The target is the single-stranded DNA-binding protein from Candidatus Pseudoruminococcus.

Target sequence: MLNKVMLQGRLTDYPELKHTKSNKAVVDFFLAVEENRAVNGERNSNFFRCEAWGSTAEFICKYFEKGQQIIVDGRLSSNTYTDKDNVKRTNIFIVVEGVNFCGAKSSEAQQKEFENSFDTDMDVIS

Starting minibinder sequence: GEGEEVPLLSYSEFDKMSDEELAEYLLRYRRQAGGSYSEEDWNRMSYIAQNYPEAFYIFIELLEAQ

Predicted structure:
Amino acid sequence: MLNKVMLQGRLTDYPELKHTKSNKAVVDFFLAVEENRAVNGERNSNFFRCEAWGSTAEFICKYFEKGQQIIVDGRLSSNTYTDKDNVKRTNIFIVVEGVNFCGAKSSEAQQKEFENSFDTDMDVIS
Amino acid sequence: GEGEEVPLLSYSEFDKMSDEELAEYLLRYRRQAGGSYSEEDWNRMSYIAQNYPEAFYIFIELLEAQ
């Protein structure tokens, strides 16, 4: 079953690593994603909740900070909760499966170098 | 009393607030939480980010100013 999302944006706040009772790492954060062509020439941003687990969470917290650009890929997930007014609500969020570095807007040469070196130099596995 | 504690506002109260007021609420709540958001807090923030994006944008700008 196909469920894939890929976004480039920036972290809105410092990522704070947490651990569950079973000692599994988790991080939640918002990703600010700007519209490439803003309506009426004004910039618009969308804010997406992201969640990462395990070594992915540890990597994000170690190498990324507030305001930094990040490329995430993953899947959409949802949960249902009841708010304090006893209204059922659905939260849709991204479960991060992959993370990549990016600078500001990259040139094609910079992106090509990233693809070639990042695959060989990035060690997200022990 | 309770002047230091930021209340958990119901979702219906957000429509009564300006974008600036809601952004300042988010900032005050973040200070109180000290980086320790509960799942309820994350759900509330997600709702605000989706339904009040201008307020959320102002909140982010206020965070950058700190």
């Amino acid at each position: 079953m196909l469920n894939k999302v890929m976004l480039q944006g920036r972290l809105t706040d410092y990522p704070e690593l947490k651990h569950t009772k079973s000692n599994k790492a988790v991080v939640d954060f918002f990703l600010a994603v700007e519209e490439n062509r803003a309506v009426n020439g004004e910039r618009n941003s969308n804010f997406f909740r992201c969640e990462a687990w395990g070594s992915t969470a540890e990597f994000i917290c170690k190498y990324f900070e507030k305001g930094q650009q990040i490329i995430v890929d993953g899947r959409l997930s949802s949960n249902t909760y009841t708010d304090k007014d006893n209204v059922k609500r659905t939260n849709i969020f991204i479960v991060v499966e992959g993370v990549n570095f990016c600078g500001a807007k990259s040139s094609e040469a910079q992106q090509k170098e990233f693809e070639n070196s990042f695959d060989t130099d990035m060690d997200v596995i022990s | 009393g309770e002047g230091e504690e930021v209340p958990l506002l119901s979702y219906s109260e957000f429509d009564k607030m300006s974008d600036e007021e809601l952004a300042e609420y988010l900032l005050r709540y973040r200070r109180q939480a000290g980086g320790s958001y509960s799942e309820e807090d994350w759900n509330r923030m997600s709702y605000i980010a989706q339904n009040y994006p201008e307020a959320f944008y102002i909140f982010i700008e206020l965070l950058e100013a700190q």

All the structures and binding effects here are computational predictions, not measurements.

## Candidate 1: S10Y, F56L

What's the binding verdict on the binder substitutions S10Y and F56L? Unfavorable: predicted binding is far weaker, so the starting design remains the incumbent, our best so far.

The binder's loop residue S10 only grazes the target, while F56, on helix 4, rests against target F30 and F47. Leucine may fit those rings less well, but the candidate has no reliable bound model in which to check.

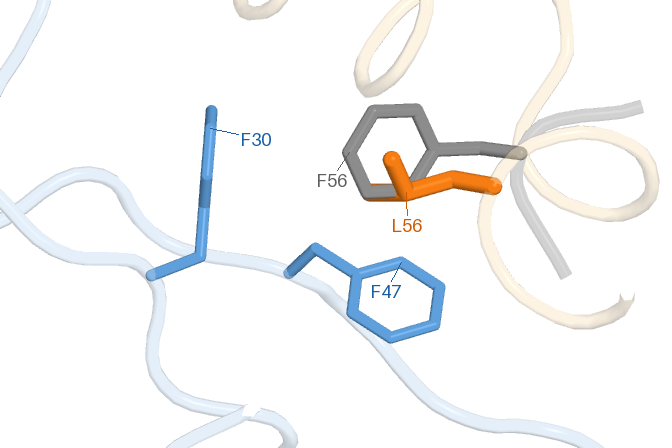
F56L beside target F30 and F47, with the old side chain gray, the new one orange and target residues blue. Throughout, dashed lines are the polar contacts of just the one model drawn; a bond that most other predictions lack is treated as absent in the text.

## Candidate 2: E40Q, S46Y, Q50L

What should we expect from E40Q, S46Y and Q50L? They are expected to diminish binding sharply, and the incumbent stays.

All three sit on helix 3. The new Y46 lies against target F30, R49 and N91 and hydrogen-bonds to the target's I92 backbone, while binder positions 40 and 50 lose only faint contacts. The contacts look richer, so they don't explain the drop.

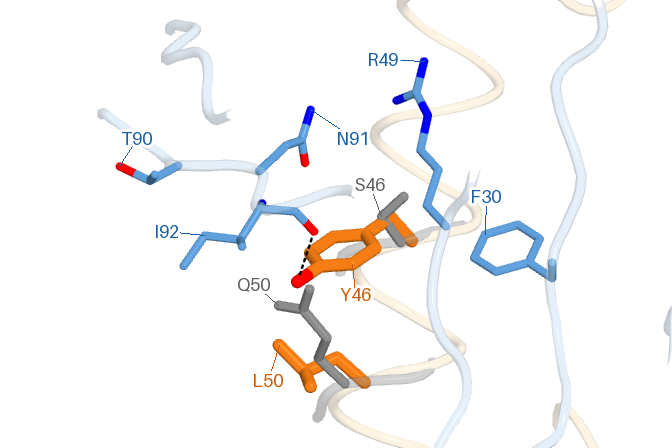
S46Y and Q50L with target F30, R49, N91 and I92.

## Candidate 3: Y11F, N43Y, A49F

Are Y11F, N43Y and A49F favorable changes? No, the prediction is strongly unfavorable, and none is kept.

In the incumbent, Y11 on helix 1 hydrogen-bonds to target Y81, N43 bonds to target R49, and A49 touches target F30. Removing a hydroxyl and adding two bulky rings could cost hydrogen bonds and crowd the interface, though the candidate's placement is too uncertain to tell.

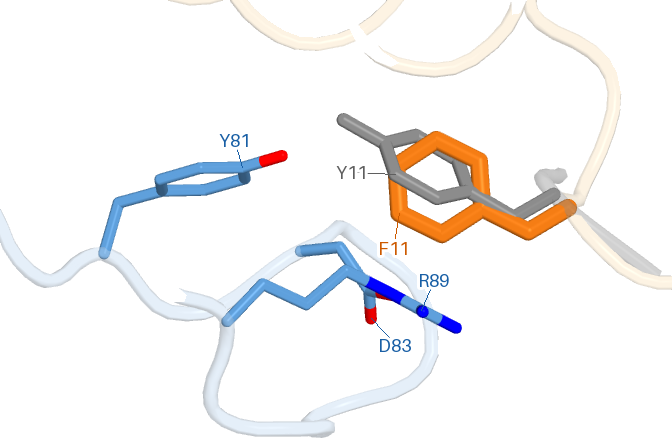
Y11F, overlaid on the incumbent's pose, with target Y81, D83 and R89.

## Candidate 4: I60V, L63I

What's the verdict on I60V and L63I? Favorable: predicted binding is stronger, and this becomes the incumbent.

On helix 4, the smaller V60 still meets target T12 and F47. Binder I63 keeps the backbone hydrogen bond to target K66 and now also nestles against target D13 and K66. Isoleucine's branching may suit that surface, although either substitution could be responsible.

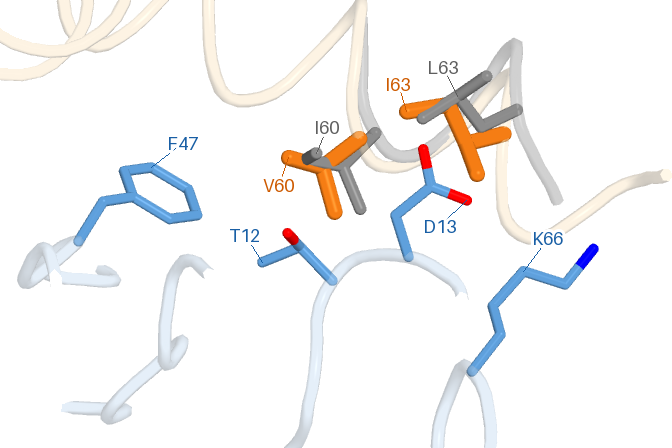
L63I and I60V with target T12, D13, F47 and K66.

## Candidate 5: M45I, I63V, Q66N

What effect should M45I, I63V and Q66N have? They are expected to diminish binding, so the incumbent holds.

Binder position 45 still touches target F30, and the binder's last residue remains peripheral. The shorter V63 keeps its backbone bond to target K66 but loses the packing there, and binder W42 loses contact with target F29. These losses may outweigh gains elsewhere, including a hydrogen bond from binder S46 to target R49.

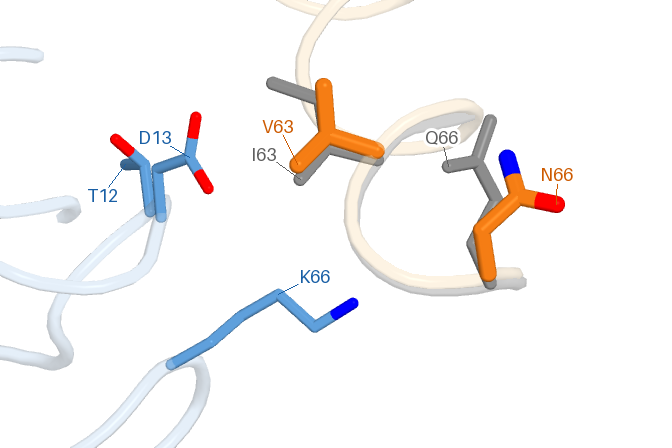
I63V and Q66N with target T12, D13 and K66.

## Candidate 6: L8Q, N43E, I63K

Do L8Q, N43E and I63K help? No, predicted binding is much weaker, and they are dropped.

No dependable complex emerges. The incumbent's L8 leans on target K84, its N43 bonds to target R49, and its I63 sits against target K66. The substitutions make two hydrophobic contacts polar and could bring two lysines together, either of which might hurt.

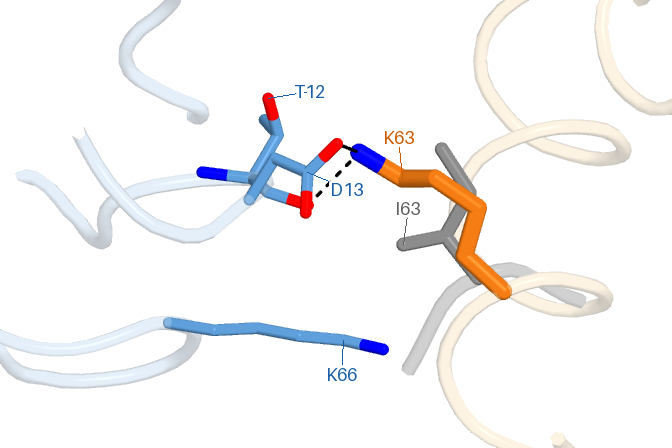
I63K with target T12, D13 and K66.

## Candidate 7: R30F, W42D, Y57F

How does the verdict fall on R30F, W42D and Y57F? Unfavorable: computed binding is far weaker, leaving the incumbent in place.

The incumbent's R30 forms a salt bridge with target D13, its W42 spans target D28, F29, F30 and R49, and its Y57 meets target F47. Phenylalanine cannot make that bridge, and aspartate lacks tryptophan's broad face, which may be why no convincing bound arrangement appears.

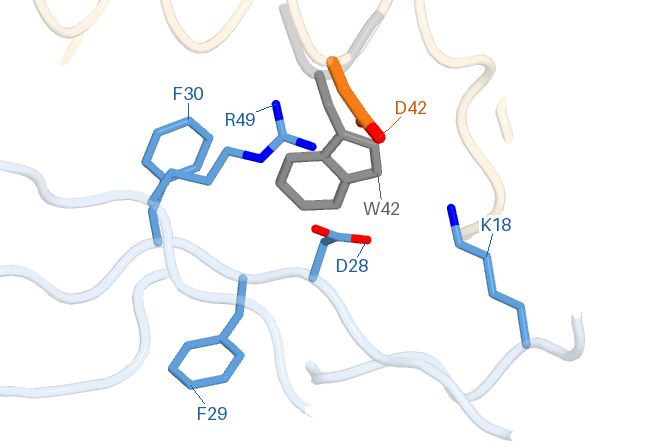
W42D, overlaid on the incumbent's pose, with target D28, F29, F30 and R49.

## Candidate 8: Y47Q, F56V

What is the expected effect of Y47Q and F56V? A large loss of predicted binding, so neither carries forward.

Two binder rings disappear: Y47 beside target R89, and F56 beside target F30 and F47. Valine is plausibly too short to reach both phenylalanines, but the candidate cannot be placed with confidence.

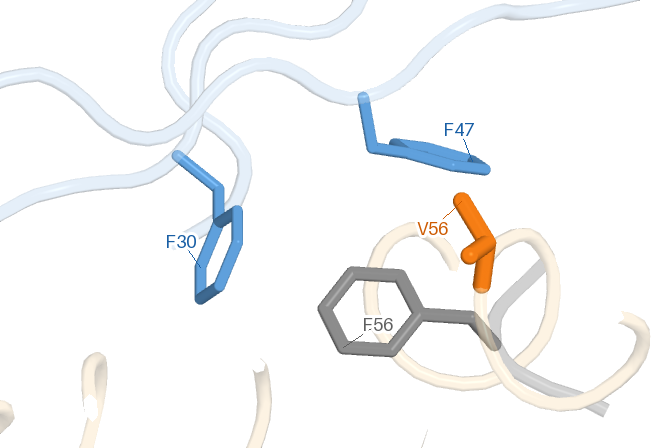
F56V, overlaid on the incumbent's pose, with target F30 and F47.

## Candidate 9: L8M, L9V, F56L

Is combining L8M, L9V and F56L favorable? No, it is predicted to bind far less well, and the incumbent stays.

Binder L56 keeps contact with target F47 but loses target F30, supporting the idea that spanning both takes a ring. However, binder M8 also loosens its contact with target K84, so the blame may be shared. Position 9 makes no lasting contact either way.

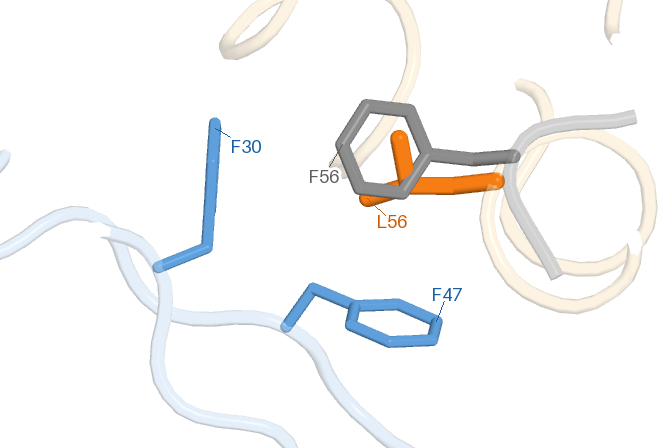
F56L with target F30 and F47.

## Candidate 10: E39D, N43D, I63L

What's the call on E39D, N43D and I63L? Unfavorable: modelled binding is much weaker, and all three are discarded.

The incumbent's E39 and N43 engage target R49 through a salt bridge and a hydrogen bond. Aspartates shorten one side chain and remove the other's hydrogen-bond donor, while L63 may give up isoleucine's fit against target K66. Without a trustworthy pose, the cause stays open.

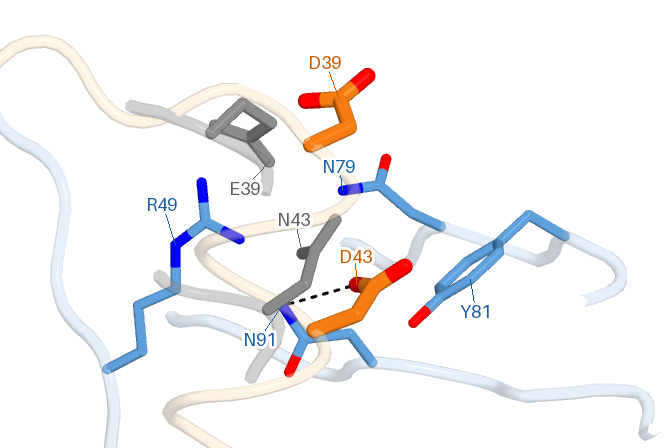
N43D and E39D with target R49, N79, Y81 and N91.

## Candidate 11: E39W, W42H

What should E39W and W42H do to binding? They are expected to diminish it greatly, so the incumbent holds.

Binder position 39 loses its salt bridge to target R49 and hydrogen bond to target N79. The smaller H42 still reaches target D28 and R49, but no longer F29 or F30. Losing that aromatic contact probably contributes.

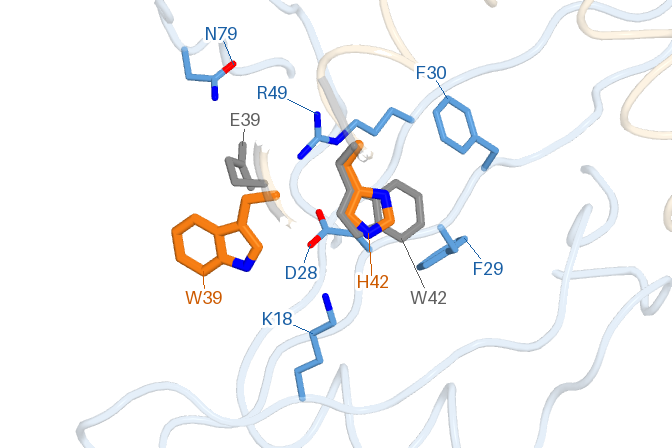
W42H and E39W with target D28, F29, F30, R49 and N79.

## Candidate 12: G35H, F56L, Y57V

Would G35H, F56L and Y57V be an improvement? No, the prediction is far worse, and none is kept.

The incumbent's F56 and Y57 both rest on target F47, while its loop residue G35 skims target E16. Shrinking both rings may uncover the target's aromatic patch, and replacing glycine may strain the loop. There is no reliable bound structure to confirm either.

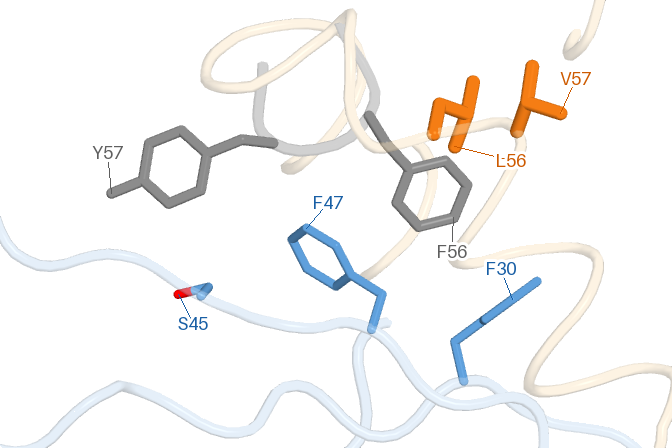
F56L and Y57V, overlaid on the incumbent's pose, with target F30, S45 and F47.

## Candidate 13: G35K, V60I

What's the binding verdict on G35K and V60I? Unfavorable: predicted binding is far weaker, and the incumbent stays.

Binder K35 gains contact with target E16, and I60 meets target T12 and F47 as valine does. Elsewhere, binder L8 loses its packing against target K84, and binder E64 loses a salt bridge to target R10. The binder may have shifted, since the local contacts don't explain the drop.

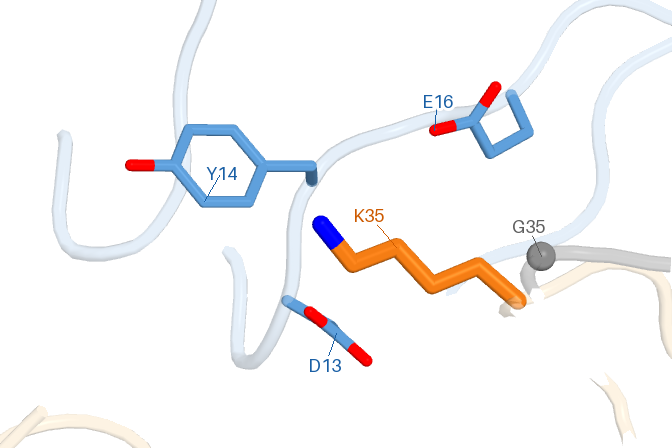
G35K with target D13, Y14 and E16.

## Candidate 14: M17L, E54K, Y57S

What can we expect of M17L, E54K and Y57S? They are expected to enhance binding, and all three join the incumbent.

Binder position 17 stays off the interface, while K54 now brushes target E42, perhaps offering a better charge match. Binder S57 still touches target F47, so a ring seems dispensable here. These modest changes don't reveal which substitution matters.

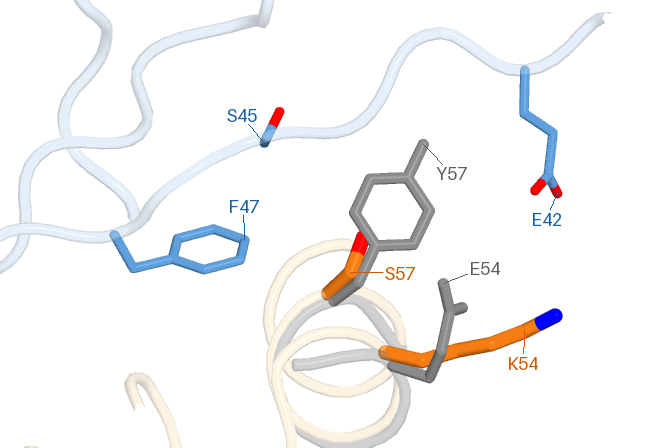
Y57S and E54K with target E42, S45 and F47.

## Candidate 15: L27M, Y29R, E39Q

Are L27M, Y29R and E39Q favorable? Yes, predicted binding improves, making this the incumbent.

Positions 27 and 29, on helix 2, make no persistent target contact before or after. Binder Q39 trades the salt bridge with target R49 for a glancing touch, and binder Y47 loses its packing against target R89. The contacts leave the gain unexplained, but suggest that this bridge is optional.

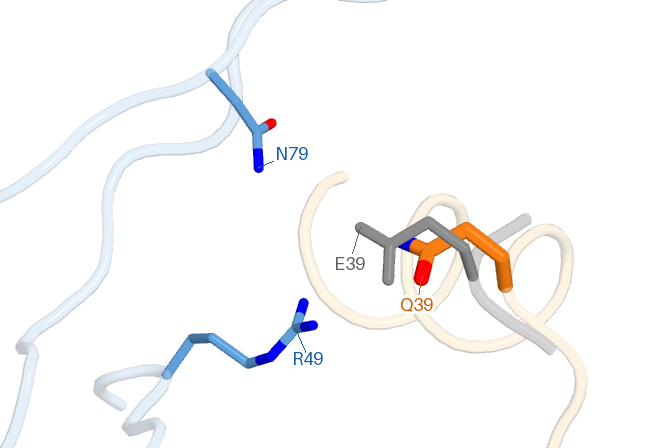
E39Q with target R49 and N79.

## Candidate 16: S10Y, Y11F, W42D

Where does the verdict land on S10Y, Y11F and W42D? Unfavorable: computed binding is far weaker, so they are dropped.

The incumbent's S10 is marginal, but its Y11 hydrogen-bonds to target Y81 and its W42 covers the surface around target F30. Losing the hydroxyl and the large ring could explain why the model settles on no clear pose.

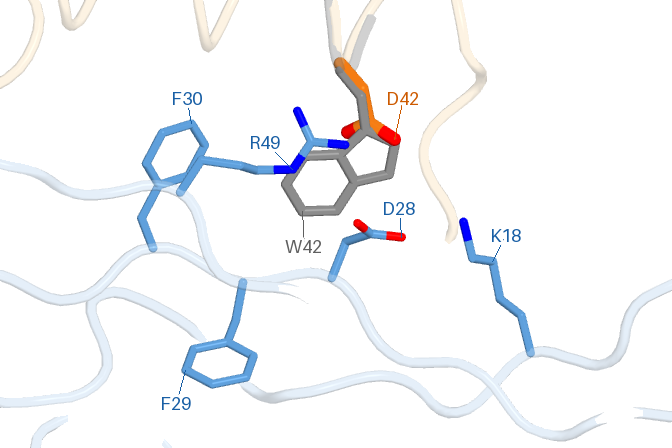
W42D, overlaid on the incumbent's pose, with target D28, F29, F30 and R49.

## Candidate 17: Y11R, Y37F, N43H

How should Y11R, Y37F and N43H affect binding? They are expected to diminish it, and the incumbent holds.

Binder R11 gives up tyrosine's contacts with target Y81, D83 and R89 and puts a positive charge near that arginine. Binder H43 still touches target Y81 but loses the incumbent's hydrogen bond to target N91. New backbone bonds, from binder F37 to target K18 and binder S36 to target E16, apparently cannot compensate.

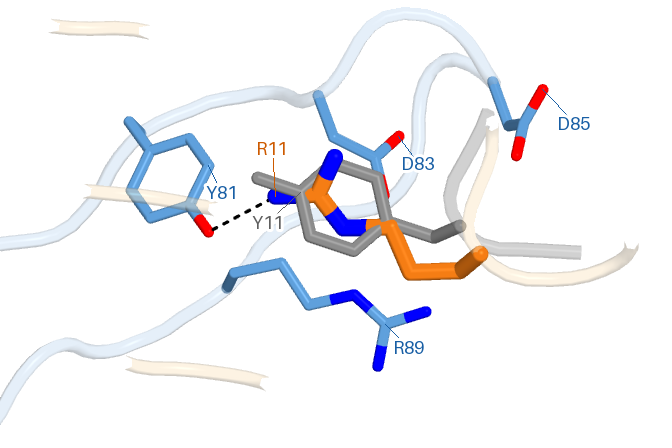
Y11R with target Y81, D83, D85 and R89.

## Candidate 18: K54E, I58E, E64A

Do K54E, I58E and E64A favor binding? The prediction is about neutral, so the incumbent stays.

Binder positions 54 and 58 have no stable target contact in either design. Binder A64 loses the salt bridge to target R10 and only grazes target K66, suggesting that the bridge adds little or that the other substitutions offset its loss.

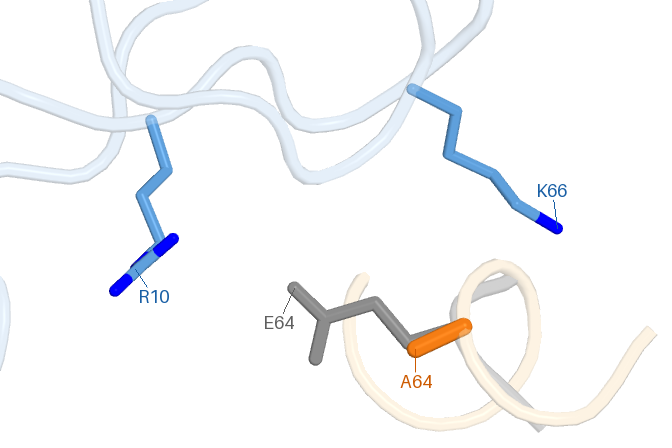
E64A with target R10 and K66.

## What this target wants

The best design is candidate 15, predicted to bind far better than the start, with a confidently modelled interface. It carries M17L, L27M, Y29R, E39Q, E54K, Y57S, I60V and L63I.

Final sequence: GEGEEVPLLSYSEFDKLSDEELAEYLMRRRRQAGGSYSQEDWNRMSYIAQNYPKAFSIFVELIEAQ

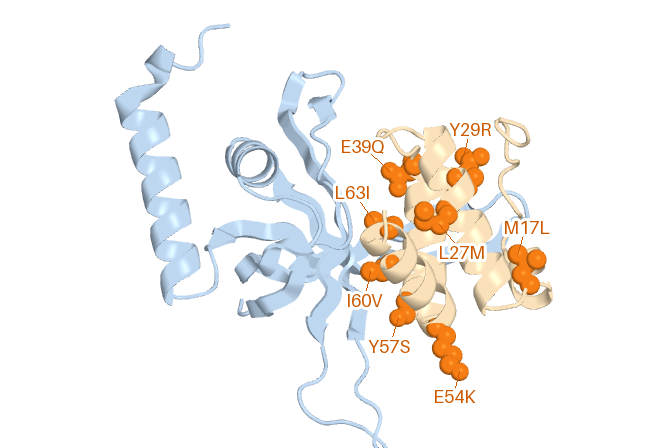
The final complex, with the target pale blue, the binder pale orange and side chains that differ from the start as orange spheres.

Because the substitutions come in groups, preferences at single positions are inferences. The predictions favor large aromatic side chains over the target's strands: binder W42 across target D28, F29, F30 and R49, and binder F56 against target F30 and F47. Around them, the favored binder places hydrophobic M45 and A49 on target F30, compact S57 and V60 on target F47, and branched I63 against target D13 and K66.

For polar contacts, the predictions favor keeping binder Y11, whose ring and hydroxyl suit target Y81, and a small neutral amide at binder N43. The best design also pairs binder S46 with target R49 and binder R30 with target D13, while salt bridges from binder positions 39 and 64 look negotiable.

The predictions disfavor combinations that shrink the binder's W42 or F56, replace its Y11, N43 or I63, add bulky rings at positions 46 or 49, or put positive charge beside target R89 or K66.